# Side-chain replacements in a minibinder against ClpS

The target was the ATP-dependent Clp protease adaptor ClpS from Bacteroidota, a protein that delivers substrates for degradation. Its site was a mostly helical surface, and the binder was an 87-residue miniprotein.

Target sequence: MTNQKSFPNQHESDITKDSESRNLILHNDDVNTFDHVISSLIAECNHESHQAEQCALIAHTKGKCDIMDGTYAELNPVRISLLNKGLNVTID

Starting binder sequence: QSVVELLRELVEADSFKEAEKIIDKIAKEYPGIISGSKADDEILEYMRKLIREGKKERLKKLAESYLEDVKEAIAEEKDEKILKILQ

Structure prediction before any mutation:
Amino acid sequence: MTNQKSFPNQHESDITKDSESRNLILHNDDVNTFDHVISSLIAECNHESHQAEQCALIAHTKGKCDIMDGTYAELNPVRISLLNKGLNVTID
Amino acid sequence: QSVVELLRELVEADSFKEAEKIIDKIAKEYPGIISGSKADDEILEYMRKLIREGKKERLKKLAESYLEDVKEAIAEEKDEKILKILQ
Repeated sequence: MTNQKSFPNQHESDITKDSESRNLILHNDDVNTFDHVISSLIAECNHESHQAEQCALIAHTKGKCDIMDGTYAELNPVRISLLNKGLNVTID
Repeated sequence: QSVVELLRELVEADSFKEAEKIIDKIAKEYPGIISGSKADDEILEYMRKLIREGKKERLKKLAESYLEDVKEAIAEEKDEKILKILQ
């Protein structure tokens, strides 16, 4: 980013945040069918059918479900893909 | 017959015909099992899809998970009706 390496980087922990393990979170909504949520998780998060079914149920009953973990760089493309499918997804 | 008992019977069903009858009874007697929302009807419809596709193991696993989630939702709802029934 800059030659501010002598400045304790600076990067105000942004780099540290980007390298930490974070969670991709599916939130409940009443717009998408159960089948669409499950199909989307299988396609974009590489879930097996049982895993996607469980996550969809947890989001329904508890309001949200952790569906994937990784760094921001790993999760953000998946988050964008799921948002494009109409799902309500965030990174914690 | 409670929704928990019907879901337990669904988990233990030995045939798709039996499972389908139980799903139909749940849909008729307990529309919107957890929230009264369309989402619960969608879960039952997904189970019917699994029956049509012959996915016995996935149906059983989903029914087990749904049973546990419904039991937890009832415990967490703090529903005055449920508390009065337990007297």

The site combined hydrophobic target residues (F34, I38, L57) with charged ones (D30, D35, E53, K62) and polar ones (T33, S49, H50, Q54, H60, T61). The binder faced it mainly with helices 3 and 4.

All structures and binding outcomes here came from computation, not measurement. Each trial made a pair of binder replacements in the reference, the best design up to that point, so neither replacement's effect was isolated.

## Trial 1: K38R + A73L

Neither binder K38, in a loop, nor A73, in helix 4, had a steady target contact. The pair was expected to help and was carried forward.

R38 hydrogen-bonded to the backbone of target V31, and L73 grazed target T61. Binder D69 gained a hydrogen bond to target T61, while binder I43 lost target L57. Arginine's long reach and hydrogen-bonding head may have anchored the loop.

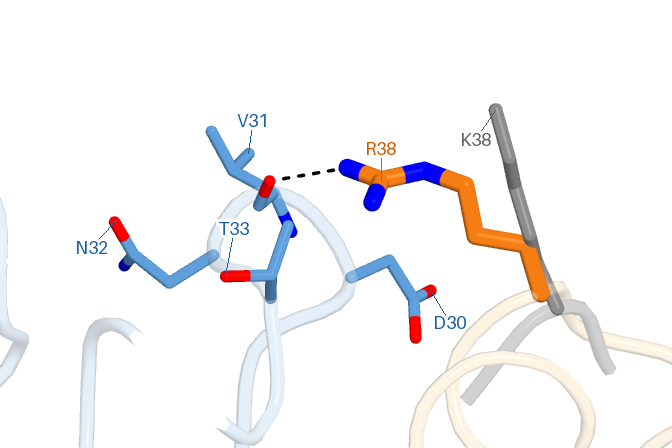
K38R near target D30, V31 and T33, with the old side chain gray, the new one orange and target residues blue. Dashes in these pictures mark polar contacts in a single prediction; some don't hold up in repeat predictions, and the text doesn't count them.

## Trial 2: Y46K + D69Y

Binder Y46, in helix 3, lay against target F34, D35, I38 and E53, hydrogen-bonding to E53. Binder D69 contacted and hydrogen-bonded to target T61. The calculation strongly disfavored the pair.

No reliable binding geometry emerged. Lysine probably could not substitute for a broad aromatic ring, and tyrosine may have crowded position 69.

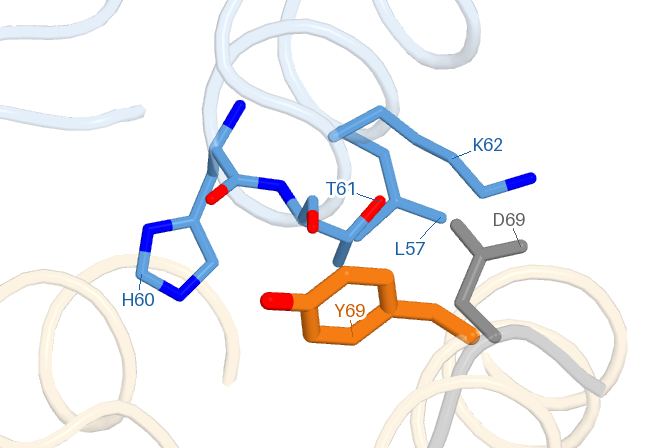
D69Y overlaid on the reference pose, near target L57, H60, T61 and K62.

## Trial 3: R38A + E42L

Binder R38 bonded to the target V31 backbone, and E42, in helix 3, rested on target T33. Replacing them was predicted to be severely damaging.

The binder's placement became uncertain. Alanine could not supply arginine's hydrogen bond, and leucine may have suited this polar loop poorly.

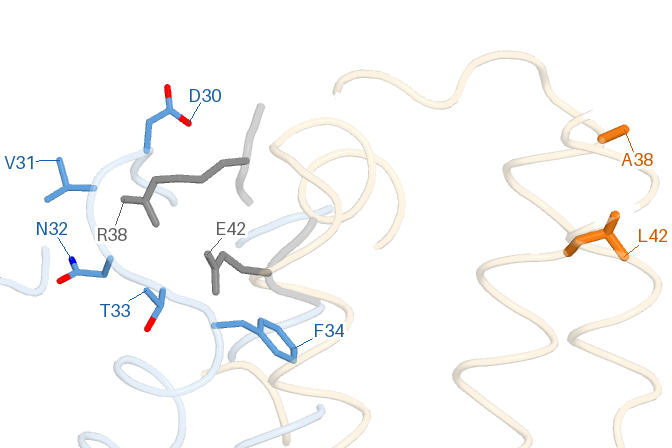
R38A + E42L overlaid on the reference pose, near target V31, T33 and F34.

## Trial 4: A39R + L62Q

Binder A39, in helix 3, brushed target H60, while L62, in helix 4, sat against target F34 and L57. The replacements were expected to reduce affinity sharply.

The complex could not be modelled with confidence. Glutamine brought a polar amide to a hydrophobic patch, and arginine may have lacked room.

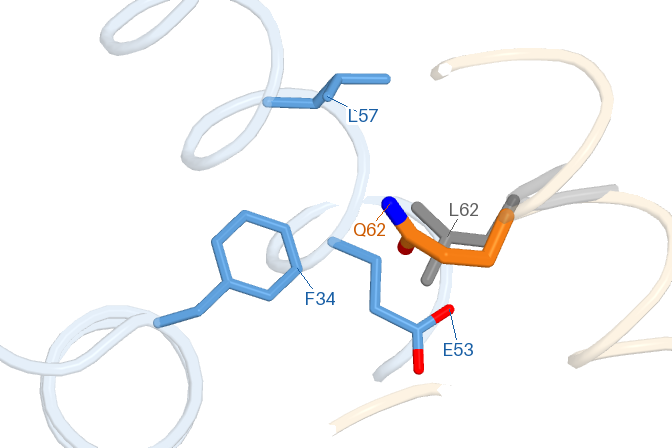
L62Q overlaid on the reference pose, near target F34, E53 and L57.

## Trial 5: S65D + D69V

In helix 4, binder S65 hydrogen-bonded to target Q54, and D69 to target T61. The calculation favored this pair, which entered the reference.

D65 only skimmed target Q54 and L57, but V69 packed against both L57 and T61. Binder K49 also gained packing against target D35. Better hydrophobic contact plausibly outweighed the lost hydrogen bonds.

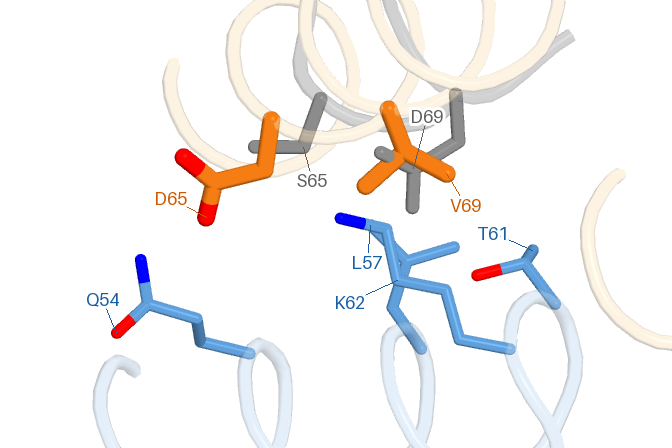
S65D + D69V beside target Q54, L57, T61 and K62.

## Trial 6: Y46N + R58Q

Binder Y46 covered target F34, D35, I38 and E53. Binder R58, in helix 4, lay along target S49 and H50 and formed a salt bridge with E53. This variant was expected to hurt badly.

It yielded no dependable pose. Losing the ring and the positive charge probably weakened the hold around target E53.

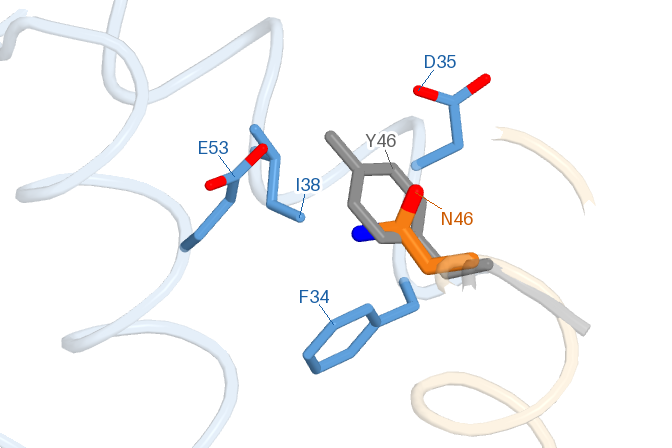
Y46N overlaid on the reference pose, near target F34, D35, I38 and E53.

## Trial 7: I43L + E57Y

Binder I43, in helix 3, contacted target F34, L57 and H60, while binder E57, in helix 4, grazed target H50. The pair was heavily disfavored by the calculation.

L43 retained only target F34, and Y57 found no stable partner. Although leucine matches isoleucine in size, its different branching may have fitted less well.

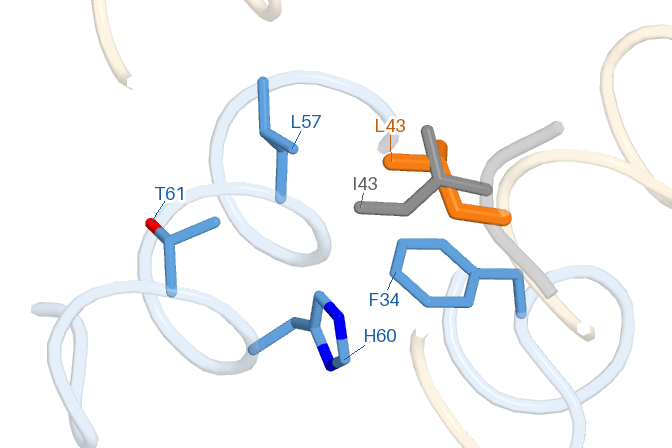
I43L beside target F34, L57, H60 and T61.

## Trial 8: I43Q + V69I

Binder I43 met target F34, L57 and H60, and binder V69 met target L57 and T61. A large reduction in affinity was expected.

No trustworthy pose was found. A polar side chain in the hydrophobic center seemed the likelier cause, though extra bulk at position 69 may have contributed.

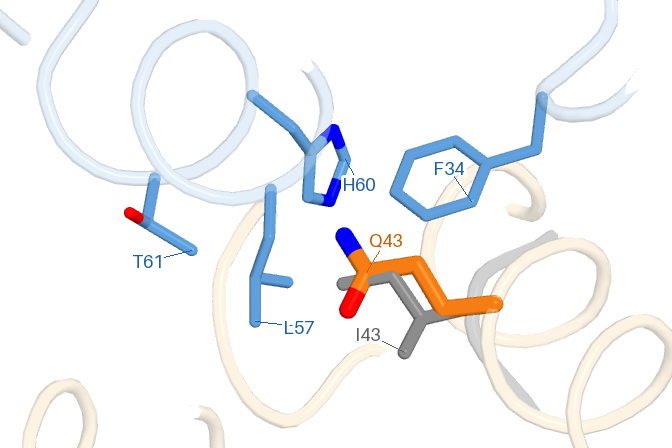
I43Q beside target F34, L57, H60 and T61.

## Trial 9: L50S + D65E

Binder L50, in helix 3, lightly touched target E53, as binder D65 did target Q54 and L57. The replacements were predicted to be highly damaging.

The binding mode was unresolved. Such slight contacts did not explain the result, although L50 may have supported the binder's own fold.

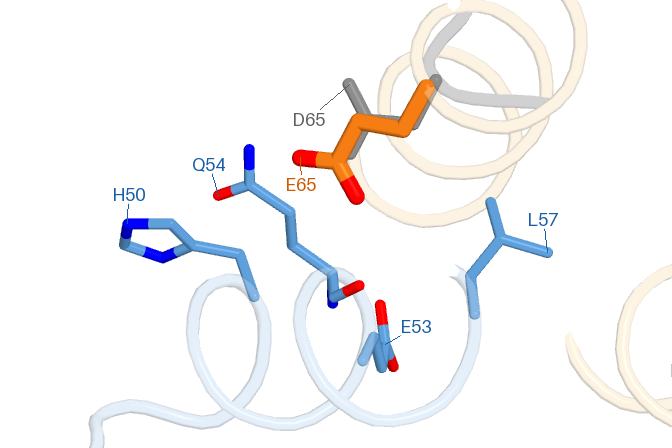
D65E beside target H50, E53, Q54 and L57.

## Trial 10: E42G + L50S

Binder E42 leaned on target T33, and binder L50 grazed target E53. The calculation strongly disfavored this combination.

The pose was again uncertain. Glycine removed a contacting side chain and could have loosened helix 3, but L50S, shared with trial 9, was equally suspect.

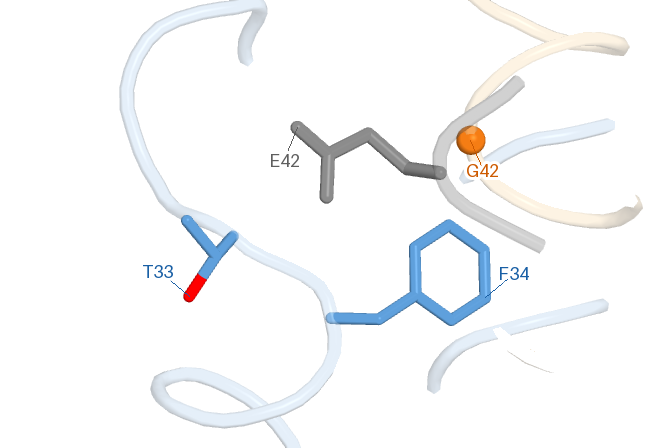
E42G beside target T33 and F34.

## Trial 11: D65Q + Y66V

Binder D65 skimmed target Q54 and L57, and its helix 4 neighbor Y66 rested on target L57. The pair was expected to hurt.

Q65 packed against target Q54 and hydrogen-bonded to the target H50 backbone, while V66 still reached target L57. Binder E42 gained a hydrogen bond to the target F34 backbone, and binder D40 lost one to target H60. The added bonds perhaps could not offset losing the aromatic ring.

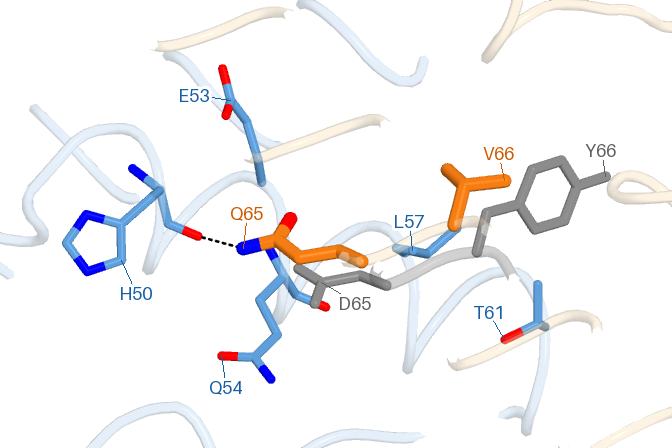
D65Q + Y66V beside target H50, Q54 and L57.

## Trial 12: L62E + D65N

In this reference, binder L62 lightly touched target F34, E53 and L57, and binder D65 brushed target Q54 and L57. Severe damage to binding was predicted.

The binder could not be placed reliably. Glutamate probably fared poorly beside hydrophobic residues and the like charge of target E53.

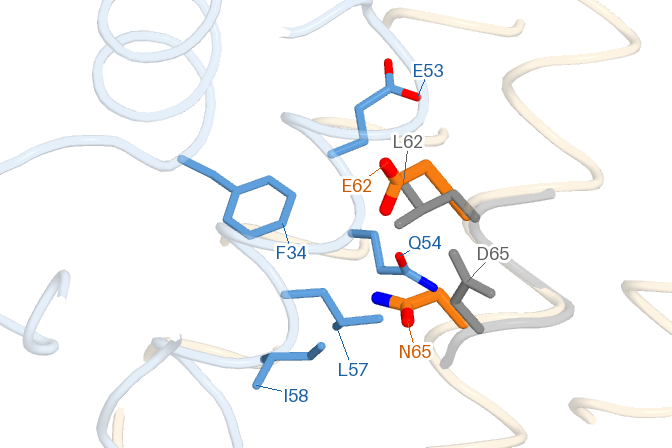
L62E + D65N overlaid on the reference pose, near target F34, E53, Q54 and L57.

## Trial 13: Y66F + L73R

Binder Y66 lay against target L57, and binder L73 grazed target T61. The pair was predicted to be advantageous and became part of the reference.

F66 kept the target L57 contact, while R73 had no persistent partner. Binder loop residue S35 settled against target T61, and binder D40 lost its hydrogen bond to target H60. A ring without a hydroxyl may have suited leucine better, though the contacts offered no clear explanation.

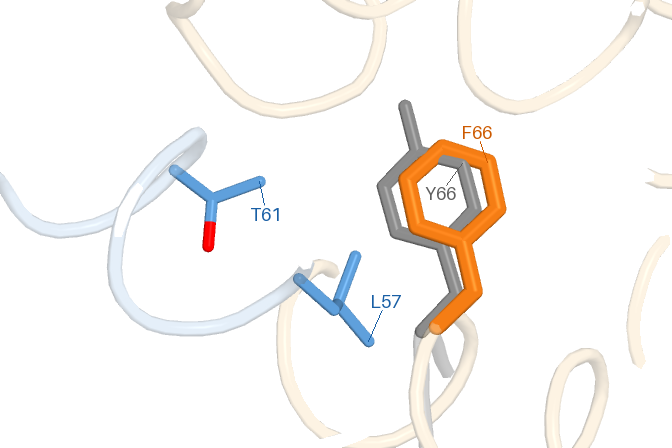
Y66F beside target L57 and T61.

## Trial 14: I43T + L83E

Binder I43 contacted target F34 and L57, whereas L83, in helix 5, made no steady target contact. These replacements were expected to reduce affinity greatly.

T43 retained only target L57, and E83 stayed off the interface. Binder L62 also lost target F34, and binder I34 displaced S35 as a partner of target T61. The smaller, polar threonine probably left target F34 poorly covered.

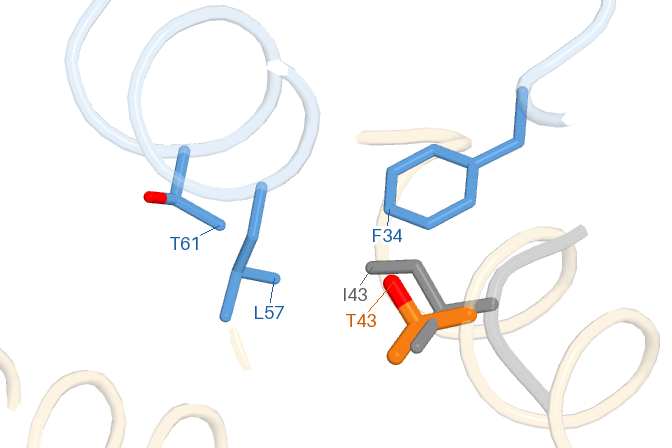
I43T beside target F34, L57 and T61.

## Trial 15: K49Y + L62Y

Binder K49, in helix 3, formed a salt bridge with target D35, and binder L62 sat against target F34. The calculation disfavored the variant by a wide margin.

No convincing complex resulted. Tyrosine removed the charge pairing at position 49 and may have been too bulky at 62.

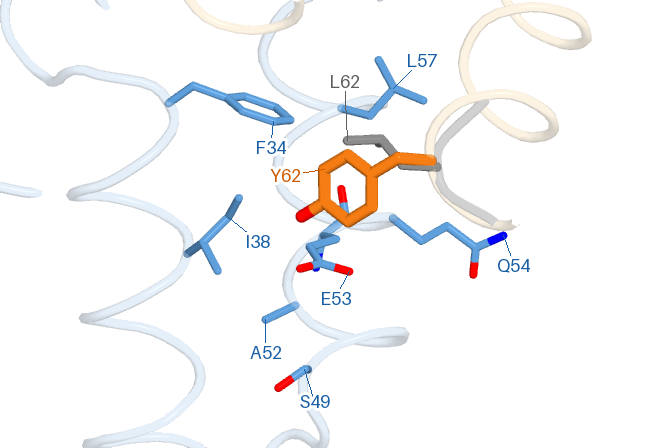
L62Y overlaid on the reference pose, near target F34, I38, E53 and L57.

## Trial 16: E57R + D65Y

Binder E57 brushed target H50, and binder D65 brushed target Q54 and L57. The pair was expected to hurt substantially.

R57 still only grazed target H50. Y65 packed against target Q54 and L57, but binder S35 lost target T61. The bulky ring may have shifted the binder, although the contacts did not account for so large a penalty.

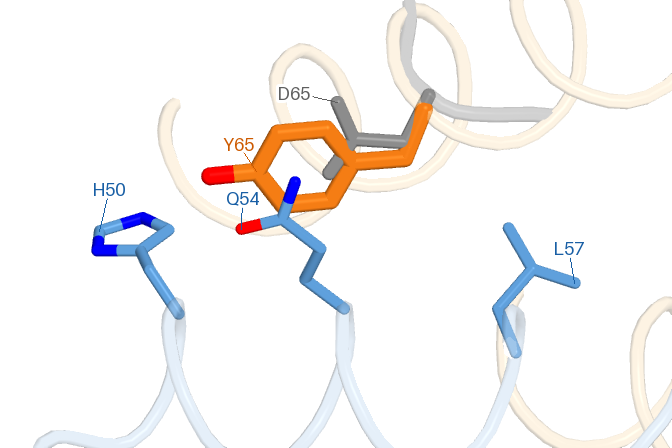
D65Y beside target H50, Q54 and L57.

## Trial 17: S35G + Y46D

Binder S35 rested on target T61, and binder Y46 spanned target F34, D35, I38 and E53. The replacements were predicted to be very damaging.

The pose was indeterminate. Aspartate removed the ring and probably repelled target D35 and E53, while glycine may have loosened the loop.

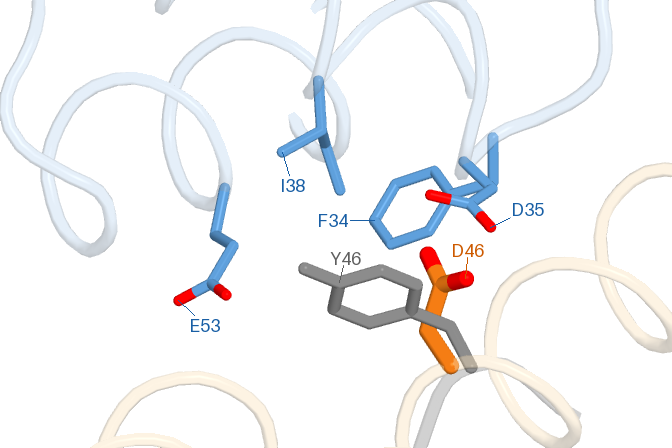
Y46D overlaid on the reference pose, near target F34, D35, I38 and E53.

## Resulting design and target preferences

The best design came from trial 13 and differed from the start by K38R + S65D + Y66F + D69V + A73R. It was strongly favored over the start, with a confidently predicted interface.

Final binder sequence: QSVVELLRELVEADSFKEAEKIIDKIAKEYPGIISGSRADDEILEYMRKLIREGKKERLKKLAEDFLEVVKERIAEEKDEKILKILQ

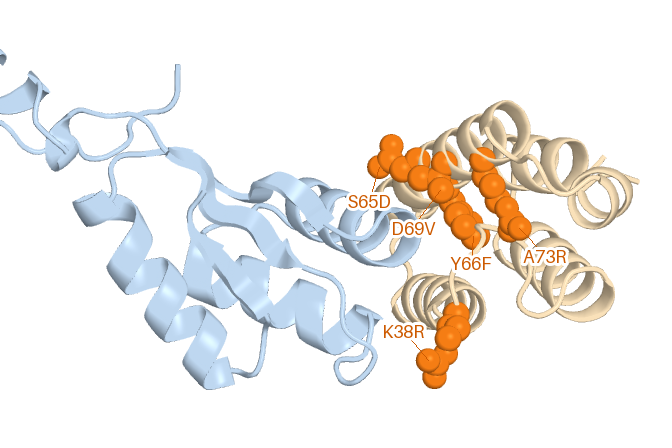
The final complex, with the target pale blue, the binder pale orange and side chains differing from the start as orange spheres.

The predictions favored a closely fitted hydrophobic center: binder I43 and L62 on target F34, and binder I43, aromatic F66 and compact V69 on target L57. Binder Y46 offered both a ring for target F34 and I38 and a hydrogen bond to E53.

Around this center, the favored design matched opposite charges. Binder R38, K49 and R58 paired with target D30, D35 and E53, respectively, and binder E72 with target K62.

Although every trial changed two positions, the predictions argued against polar replacements at binder positions 43 and 62, loss of the ring at 46, loss of positive charge at 38, 49 or 58, and extra bulk at 62, 65 or 69. They also favored keeping binder E42 and L50. Added contacts alone did not ensure a predicted gain, and the favored changes left binder I43, Y46 and L62 in place.